The target is a PaaX family transcriptional regulator from Roseobacteraceae.

Target sequence: MQDVDLHKNIQRVADCGPIRVWSLVVTIMGDLCLSKDDYLPGRTLNQIVSRLGINNQALRVALHRLRRDGWIRSERDGRASNYFLSDQGHVMSNAVRTRIYRSEFAPEIPLALAVASPQMSSADFTCLLPDDAVLLSSKTALIRQSTDGLDDVLTQPFSARNLPDWVLAALAPTGLQRDLAALDNIVRKTLKSPNPTTIIDQCTLRLIILHHWRRLCLRQPELGEHLLPSDWPGRPARYSVMQALAKLPRPDLARLCAETTD

Starting nanobody, numbered sequentially along the chain: EVQLVESGGGVVQPGGSLRLSCVASRIFFRFTARAWYRQTPGNQRDWLATILRGPGIAYADSVKGRFTVSRDNAKNTVYLQMNSLRPEDTALYYCRDPFIDYWGQGTLVTVSS

All structures and effects on binding described here were predicted computationally, not measured.

The first variant, Arg30Asp in CDR1, was predicted to improve binding. The starting nanobody could not be placed reliably on the target, but this one could. Asp30 formed a salt bridge with the target's Arg99, lay against Asp132 and Glu222, and hydrogen-bonded to the Glu222 backbone. Pairing with Arg99, which an arginine would repel, probably outweighed the nearby negative charge of Glu222. This variant became the baseline.

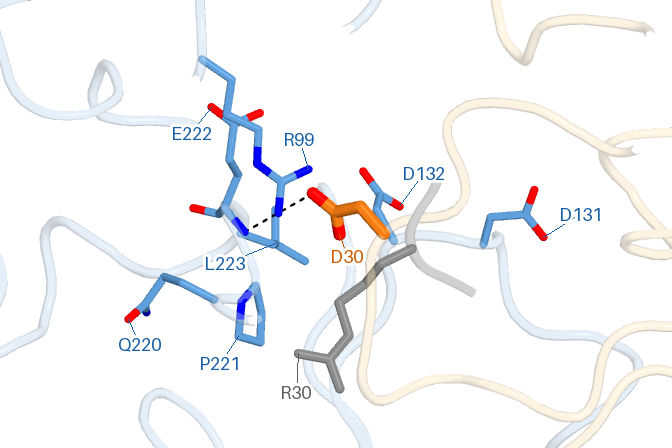
Arg30Asp near target Arg99, Asp132 and Glu222, with the old side chain in gray, the new one in orange and target residues in blue. Dashes in these pictures mark polar contacts in a single prediction; the text follows the consensus of the predictions, so the two can differ.

With Arg53Lys in CDR2, computed binding went down. Arg53 had only grazed the target's Asp131 and Asp132, yet lysine left the binding mode uncertain despite keeping the charge. Such sparse contacts did not explain the loss.

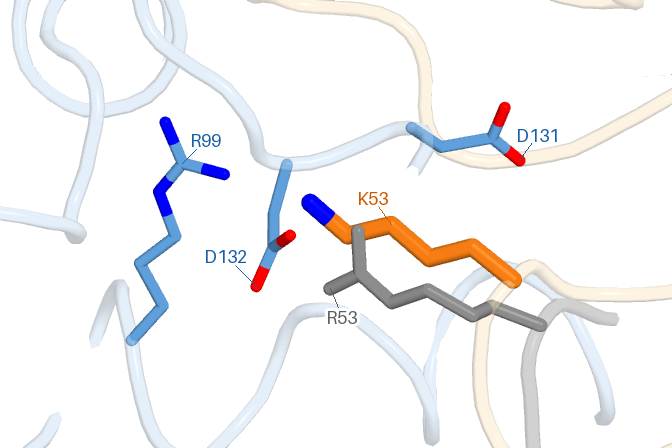
Arg53Lys with target Asp131 and Asp132.

Thr50Trp, also in CDR2, was predicted to be harmful. Threonine had rested against the target's Gln88 and hydrogen-bonded to it, whereas the tryptophan variant found no dependable placement. The indole was perhaps too bulky for this spot.

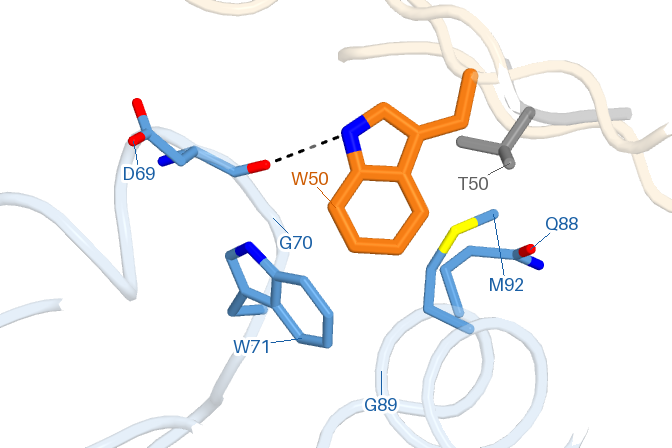
Thr50Trp with target Trp71, Gln88 and Met92.

Combining Phe29Leu, Arg34Lys, Thr50Leu and Phe99Arg left computed binding about level. The nanobody shifted, and its residue 29 in CDR1 moved from the target's Leu218 and Arg219 to Thr126 and Leu135. Lys34 lost arginine's salt bridge to target Asp131, while Leu50 traded the Gln88 hydrogen bond for wider packing on Gln88, Val91 and Met92. In CDR3, the new arginine kept phenylalanine's contacts with target Trp71 and Met92 but not Val96 or Arg214. Gains and losses may have cancelled, and none of the changes was retained.

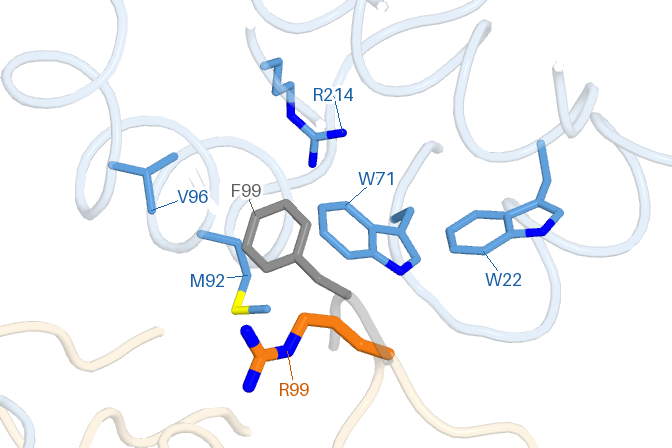
Phe99Arg with target Trp71, Met92, Val96 and Arg214.

Phe28Asn in CDR1 was predicted to be harmless. Phenylalanine had merely brushed the target's Arg219 and Pro221, so little was presumably given up when asparagine made no lasting contact. Although some contacts elsewhere lapsed, the outcome was similar and the baseline stood.

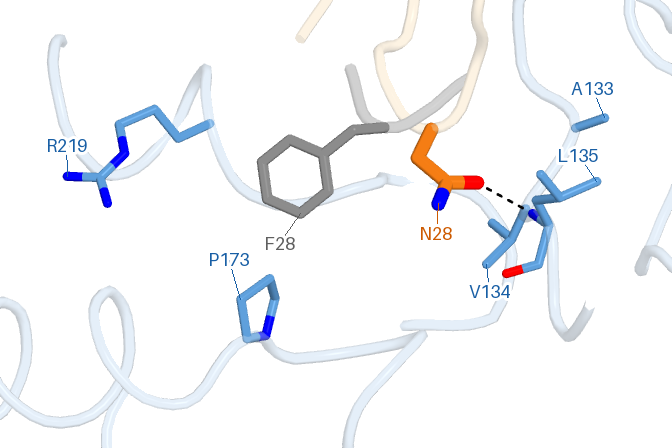
Phe28Asn with target Val134, Leu135 and Arg219.

The modelled interface deteriorated sharply with Phe29Val, Arg53His, Pro98Ile and Asp101Trp together. In the baseline, Phe29 lay on the target's Leu218 and Arg219, Arg53 skimmed Asp131 and Asp132, and Pro98 met Met92. The binder's Asp101 formed salt bridges with target Arg20 and Arg65, which tryptophan cannot do. That was one plausible reason why no clear binding mode remained, but the four effects could not be separated.

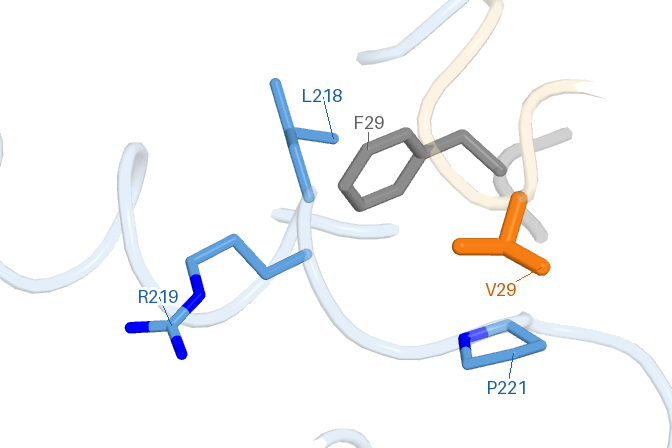
Phe29Val with target Leu218, Arg219 and Pro221.

Arg26Leu, Phe31Tyr, Thr50Leu and Leu52Gly were jointly predicted to impair binding severely. The complex became ill-defined. The binder's Arg26 and Phe31 had been near target Asp131, Thr50 had bonded to Gln88, and Leu52 had covered Val91, Met92 and Ala95. Since leucine at position 50 had been tolerated in another combination, stripping Leu52 from its nonpolar patch was a likelier cause, though not an isolated one.

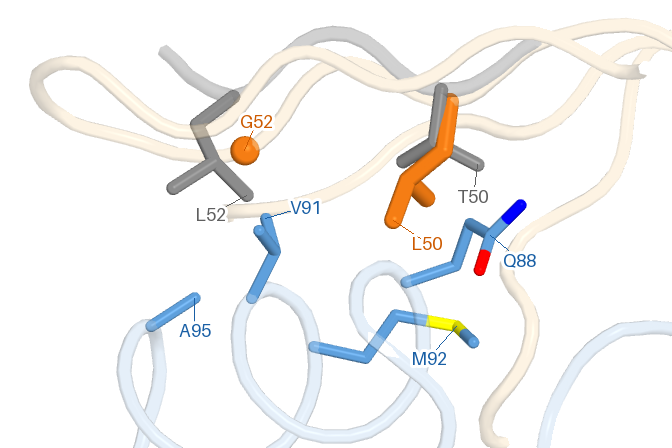
Thr50Leu and Leu52Gly with target Gln88, Val91, Met92 and Ala95.

Computed binding fell with Ala58Gly in CDR2. Alanine's methyl group had touched the target's Gln88, and without it the nanobody's position was uncertain. Lost packing, a more flexible backbone or both may have been responsible.

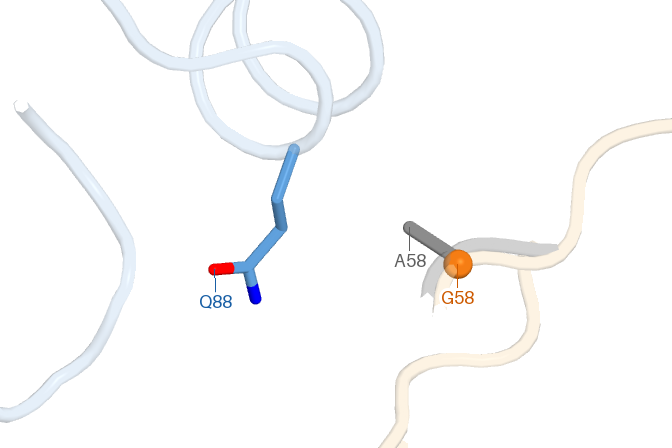
Ala58Gly with target Gln88, the variant laid onto the earlier design's pose.

A variant carrying Thr32Val, Arg34Lys, Leu52Ile and Asp101Gln made the modelled interface much worse. It gave no reliable complex. The binder's Thr32 had only skirted target Val96 and Arg99, but Arg34 had paired with Asp131, Leu52 had lain on Val91, Met92 and Ala95, and Asp101 had paired with Arg20 and Arg65. These conservative-looking changes thus removed a charge and reshaped a hydrophobic contact at once, and no single one could be blamed.

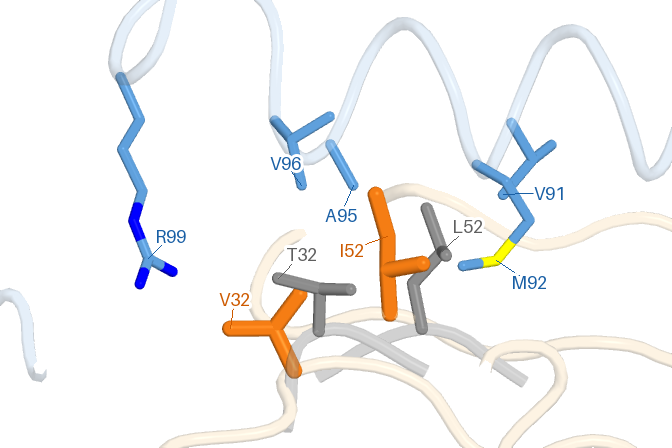
Leu52Ile and Thr32Val with target Val91, Met92, Ala95, Val96 and Arg99.

With Arg26Tyr, Asp30Tyr, Leu52Tyr and Arg96Tyr, computed binding dropped steeply. Again the nanobody had no settled position. Its Arg26 had been peripheral, and its Arg96 had sat near the like-charged target Arg65. Tyrosine, however, could not reproduce the salt bridge from Asp30 to target Arg99, and may have crowded the patch under Leu52. Either could have contributed.

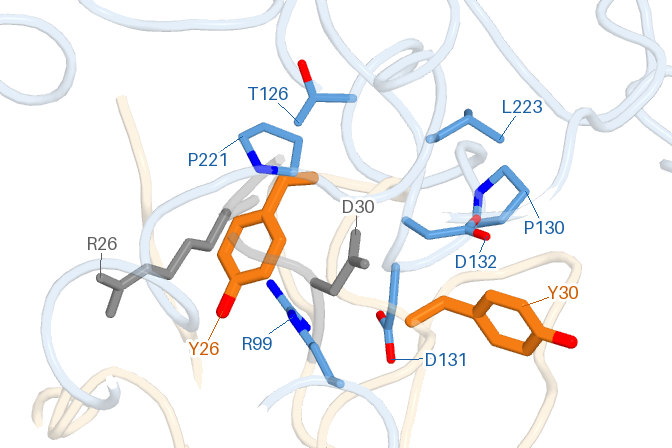
Asp30Tyr and Arg26Tyr with target Arg99, Asp131 and Asp132, the variant laid onto the earlier design's pose.

Ala58Phe improved the modelled interface greatly. Where alanine had reached only the target's Gln88, the ring spread over Asp87, Gln88 and Val91. Together with the glycine result, this suggested that the site rewarded more packing surface. Other contacts rearranged: the binder's Tyr37 gained a hydrogen bond to target Asp69, and Arg53 replaced Arg34 in a salt bridge with target Asp131. This variant became the baseline.

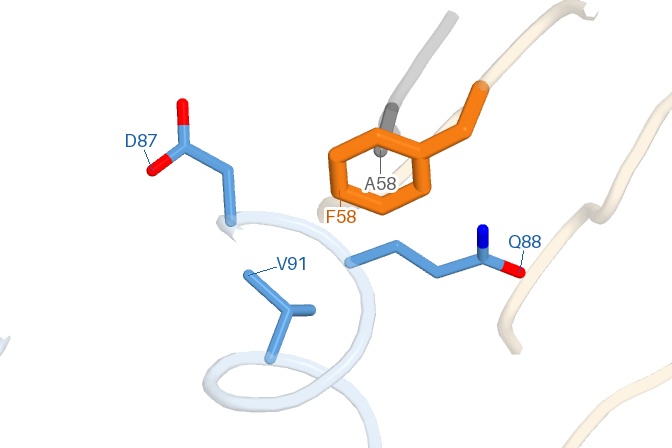
Ala58Phe with target Asp87, Gln88 and Val91.

Phe29Tyr made little difference to computed binding. In the new baseline Phe29 hardly reached the target, at Asp131 to Ala133, while tyrosine settled against Arg219 and Pro221. The extra packing brought no clear benefit, and the change was not kept.

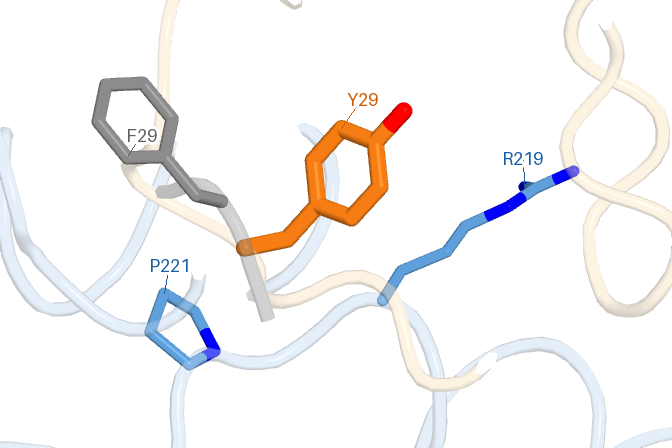
Phe29Tyr with target Arg219 and Pro221, the old binder laid onto the new pose.

Thr32Tyr in CDR1 was predicted to impair binding. Threonine had contacted the target's Val96, and tyrosine added Arg99 and Leu218, with a hydrogen bond to Arg99. Elsewhere, some contacts formed, but the binder's Tyr37 and Ala74 lost hydrogen bonds to target Asp69 and Asp131. In this setting, accommodating the ring may have cost more than it returned.

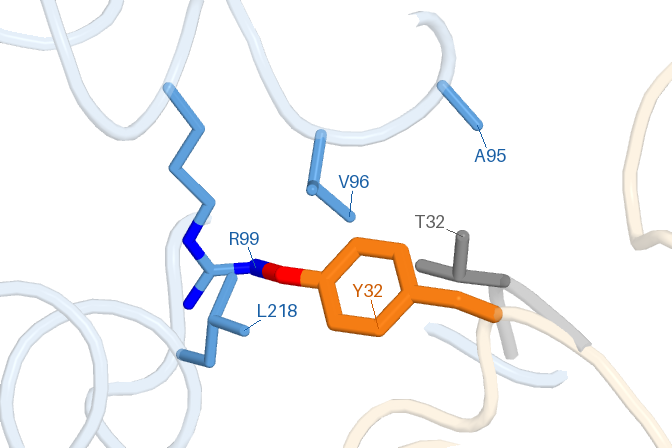
Thr32Tyr with target Val96, Arg99 and Leu218.

Ile27Pro in CDR1 was predicted to be neutral. Isoleucine made only glancing contact with the target's Ala133 to Leu135, and proline with Leu135, consistent with a marginal role. The baseline was unchanged.

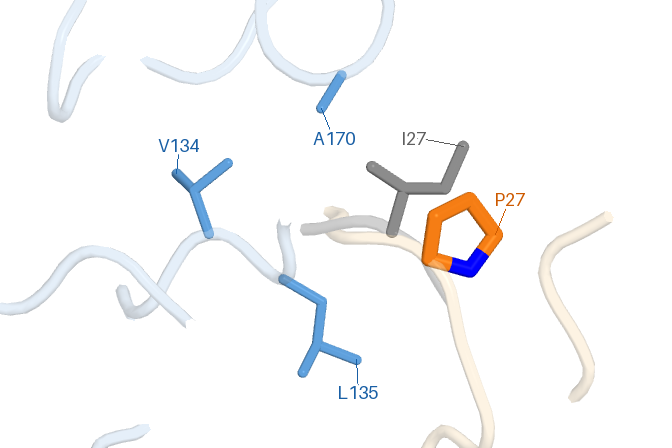
Ile27Pro with target Val134 and Leu135.

The modelled interface improved when Phe28Asn, Phe29Tyr, Thr32Tyr and Ile100Leu were combined. Phe28 had lain on the target's Val134 and Pro221; Asn28 met Val134 and Leu135 and hydrogen-bonded to the Leu135 backbone. Tyr29 rested on Arg219. Tyr32 extended threonine's Val96 contact to Ala95 and Arg99, and hydrogen-bonded to both Arg99 and Glu222. In CDR3, Leu100 kept isoleucine's packing on target Leu218 and Arg219 but lost a backbone hydrogen bond.

Individually, the first two changes had been neutral, the third harmful and the fourth untested. The gain may therefore have depended on the loops adjusting together, and could not be credited to one residue. All four entered the baseline.

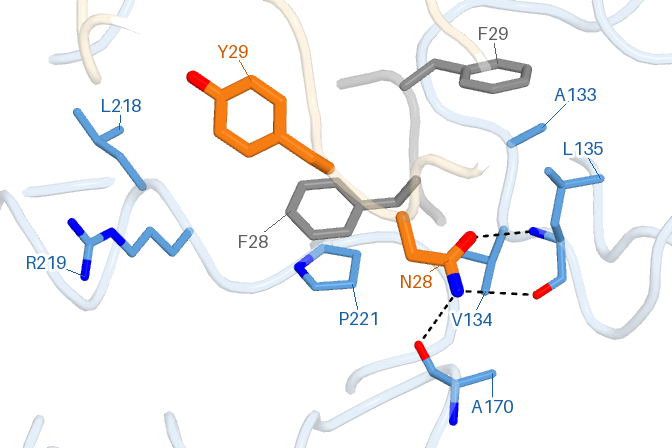
Phe28Asn and Phe29Tyr with target Val134, Leu135, Arg219 and Pro221.

Computed binding held roughly steady with Arg34Phe. By now Arg34 was only at the fringe of the target's Asp131, which probably explained why a phenylalanine with no persistent contact was tolerated. The change was not adopted.

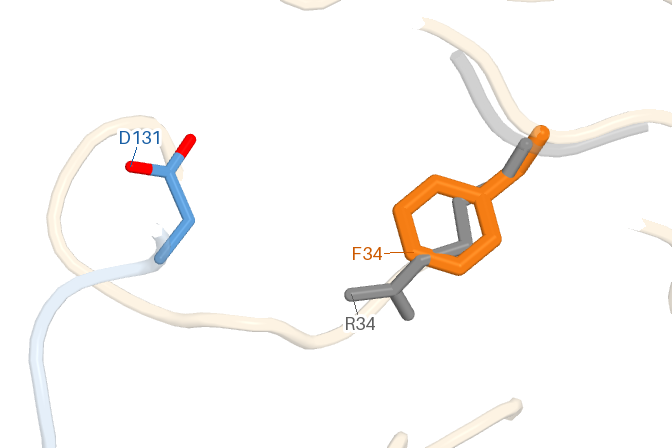
Arg34Phe with target Asp131.

Asn28Phe, Tyr32Leu, Arg53Ile and Tyr102Trp together lowered computed binding. Phe28 met the target's Ala170 instead of bonding to the Leu135 backbone, Leu32 could not hydrogen-bond to Arg99 or Glu222, and Ile53 gave up the salt bridge with Asp131. Trp102 lost tyrosine's faint contact with target Arg219. The combined loss of polar links was a plausible explanation, and the baseline stood.

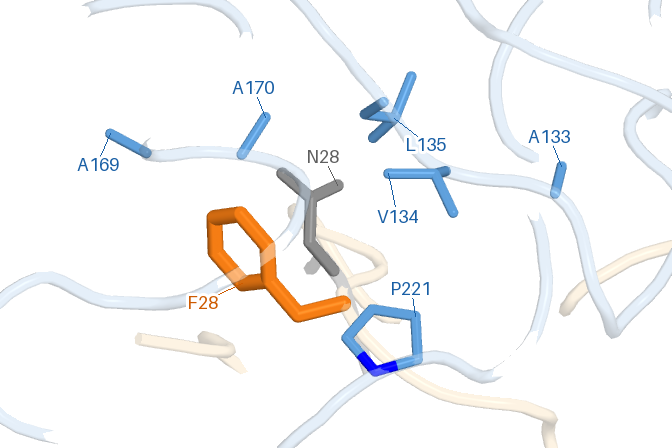
Asn28Phe with target Val134, Leu135 and Ala170.

The best design overall carried Phe28Asn, Phe29Tyr, Arg30Asp, Thr32Tyr, Ala58Phe and Ile100Leu. It was predicted to bind far better than the starting nanobody, through a confidently modelled interface.

Final sequence: EVQLVESGGGVVQPGGSLRLSCVASRINYDFYARAWYRQTPGNQRDWLATILRGPGIFYADSVKGRFTVSRDNAKNTVYLQMNSLRPEDTALYYCRDPFLDYWGQGTLVTVSS

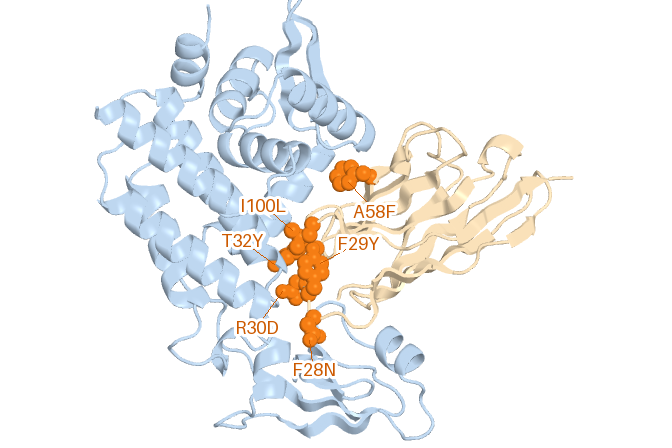
The whole final complex, with the target in pale blue, the binder in pale orange and side chains that differ from the start as orange spheres.

The predictions most clearly favored two features in a binder: an acidic residue at position 30, facing the target's Arg99, and an aromatic ring at 58, lying over Asp87, Gln88 and Val91. The binder's Leu52, Pro98, Phe99 and Leu100 supplied nonpolar packing on a surface that included target Val91, Met92, Val96 and Leu218, although their individual contributions were not isolated. Around them, binder Arg53 and Arg71 paired with target Asp131, Asp101 with Arg65, framework Asp46 with Arg68, and Arg96 with Asp69.

Hydrogen-bonding side chains at binder positions 28 and 32 were favored only in combination with Tyr29 and Leu100, while positions 27 and 34 tolerated the single changes tried. The predictions argued against tryptophan at 50, lysine at 53, glycine at 58 and tyrosine at 32 on its own, and against combinations that replaced Leu52 or removed the charge at 30 or 101.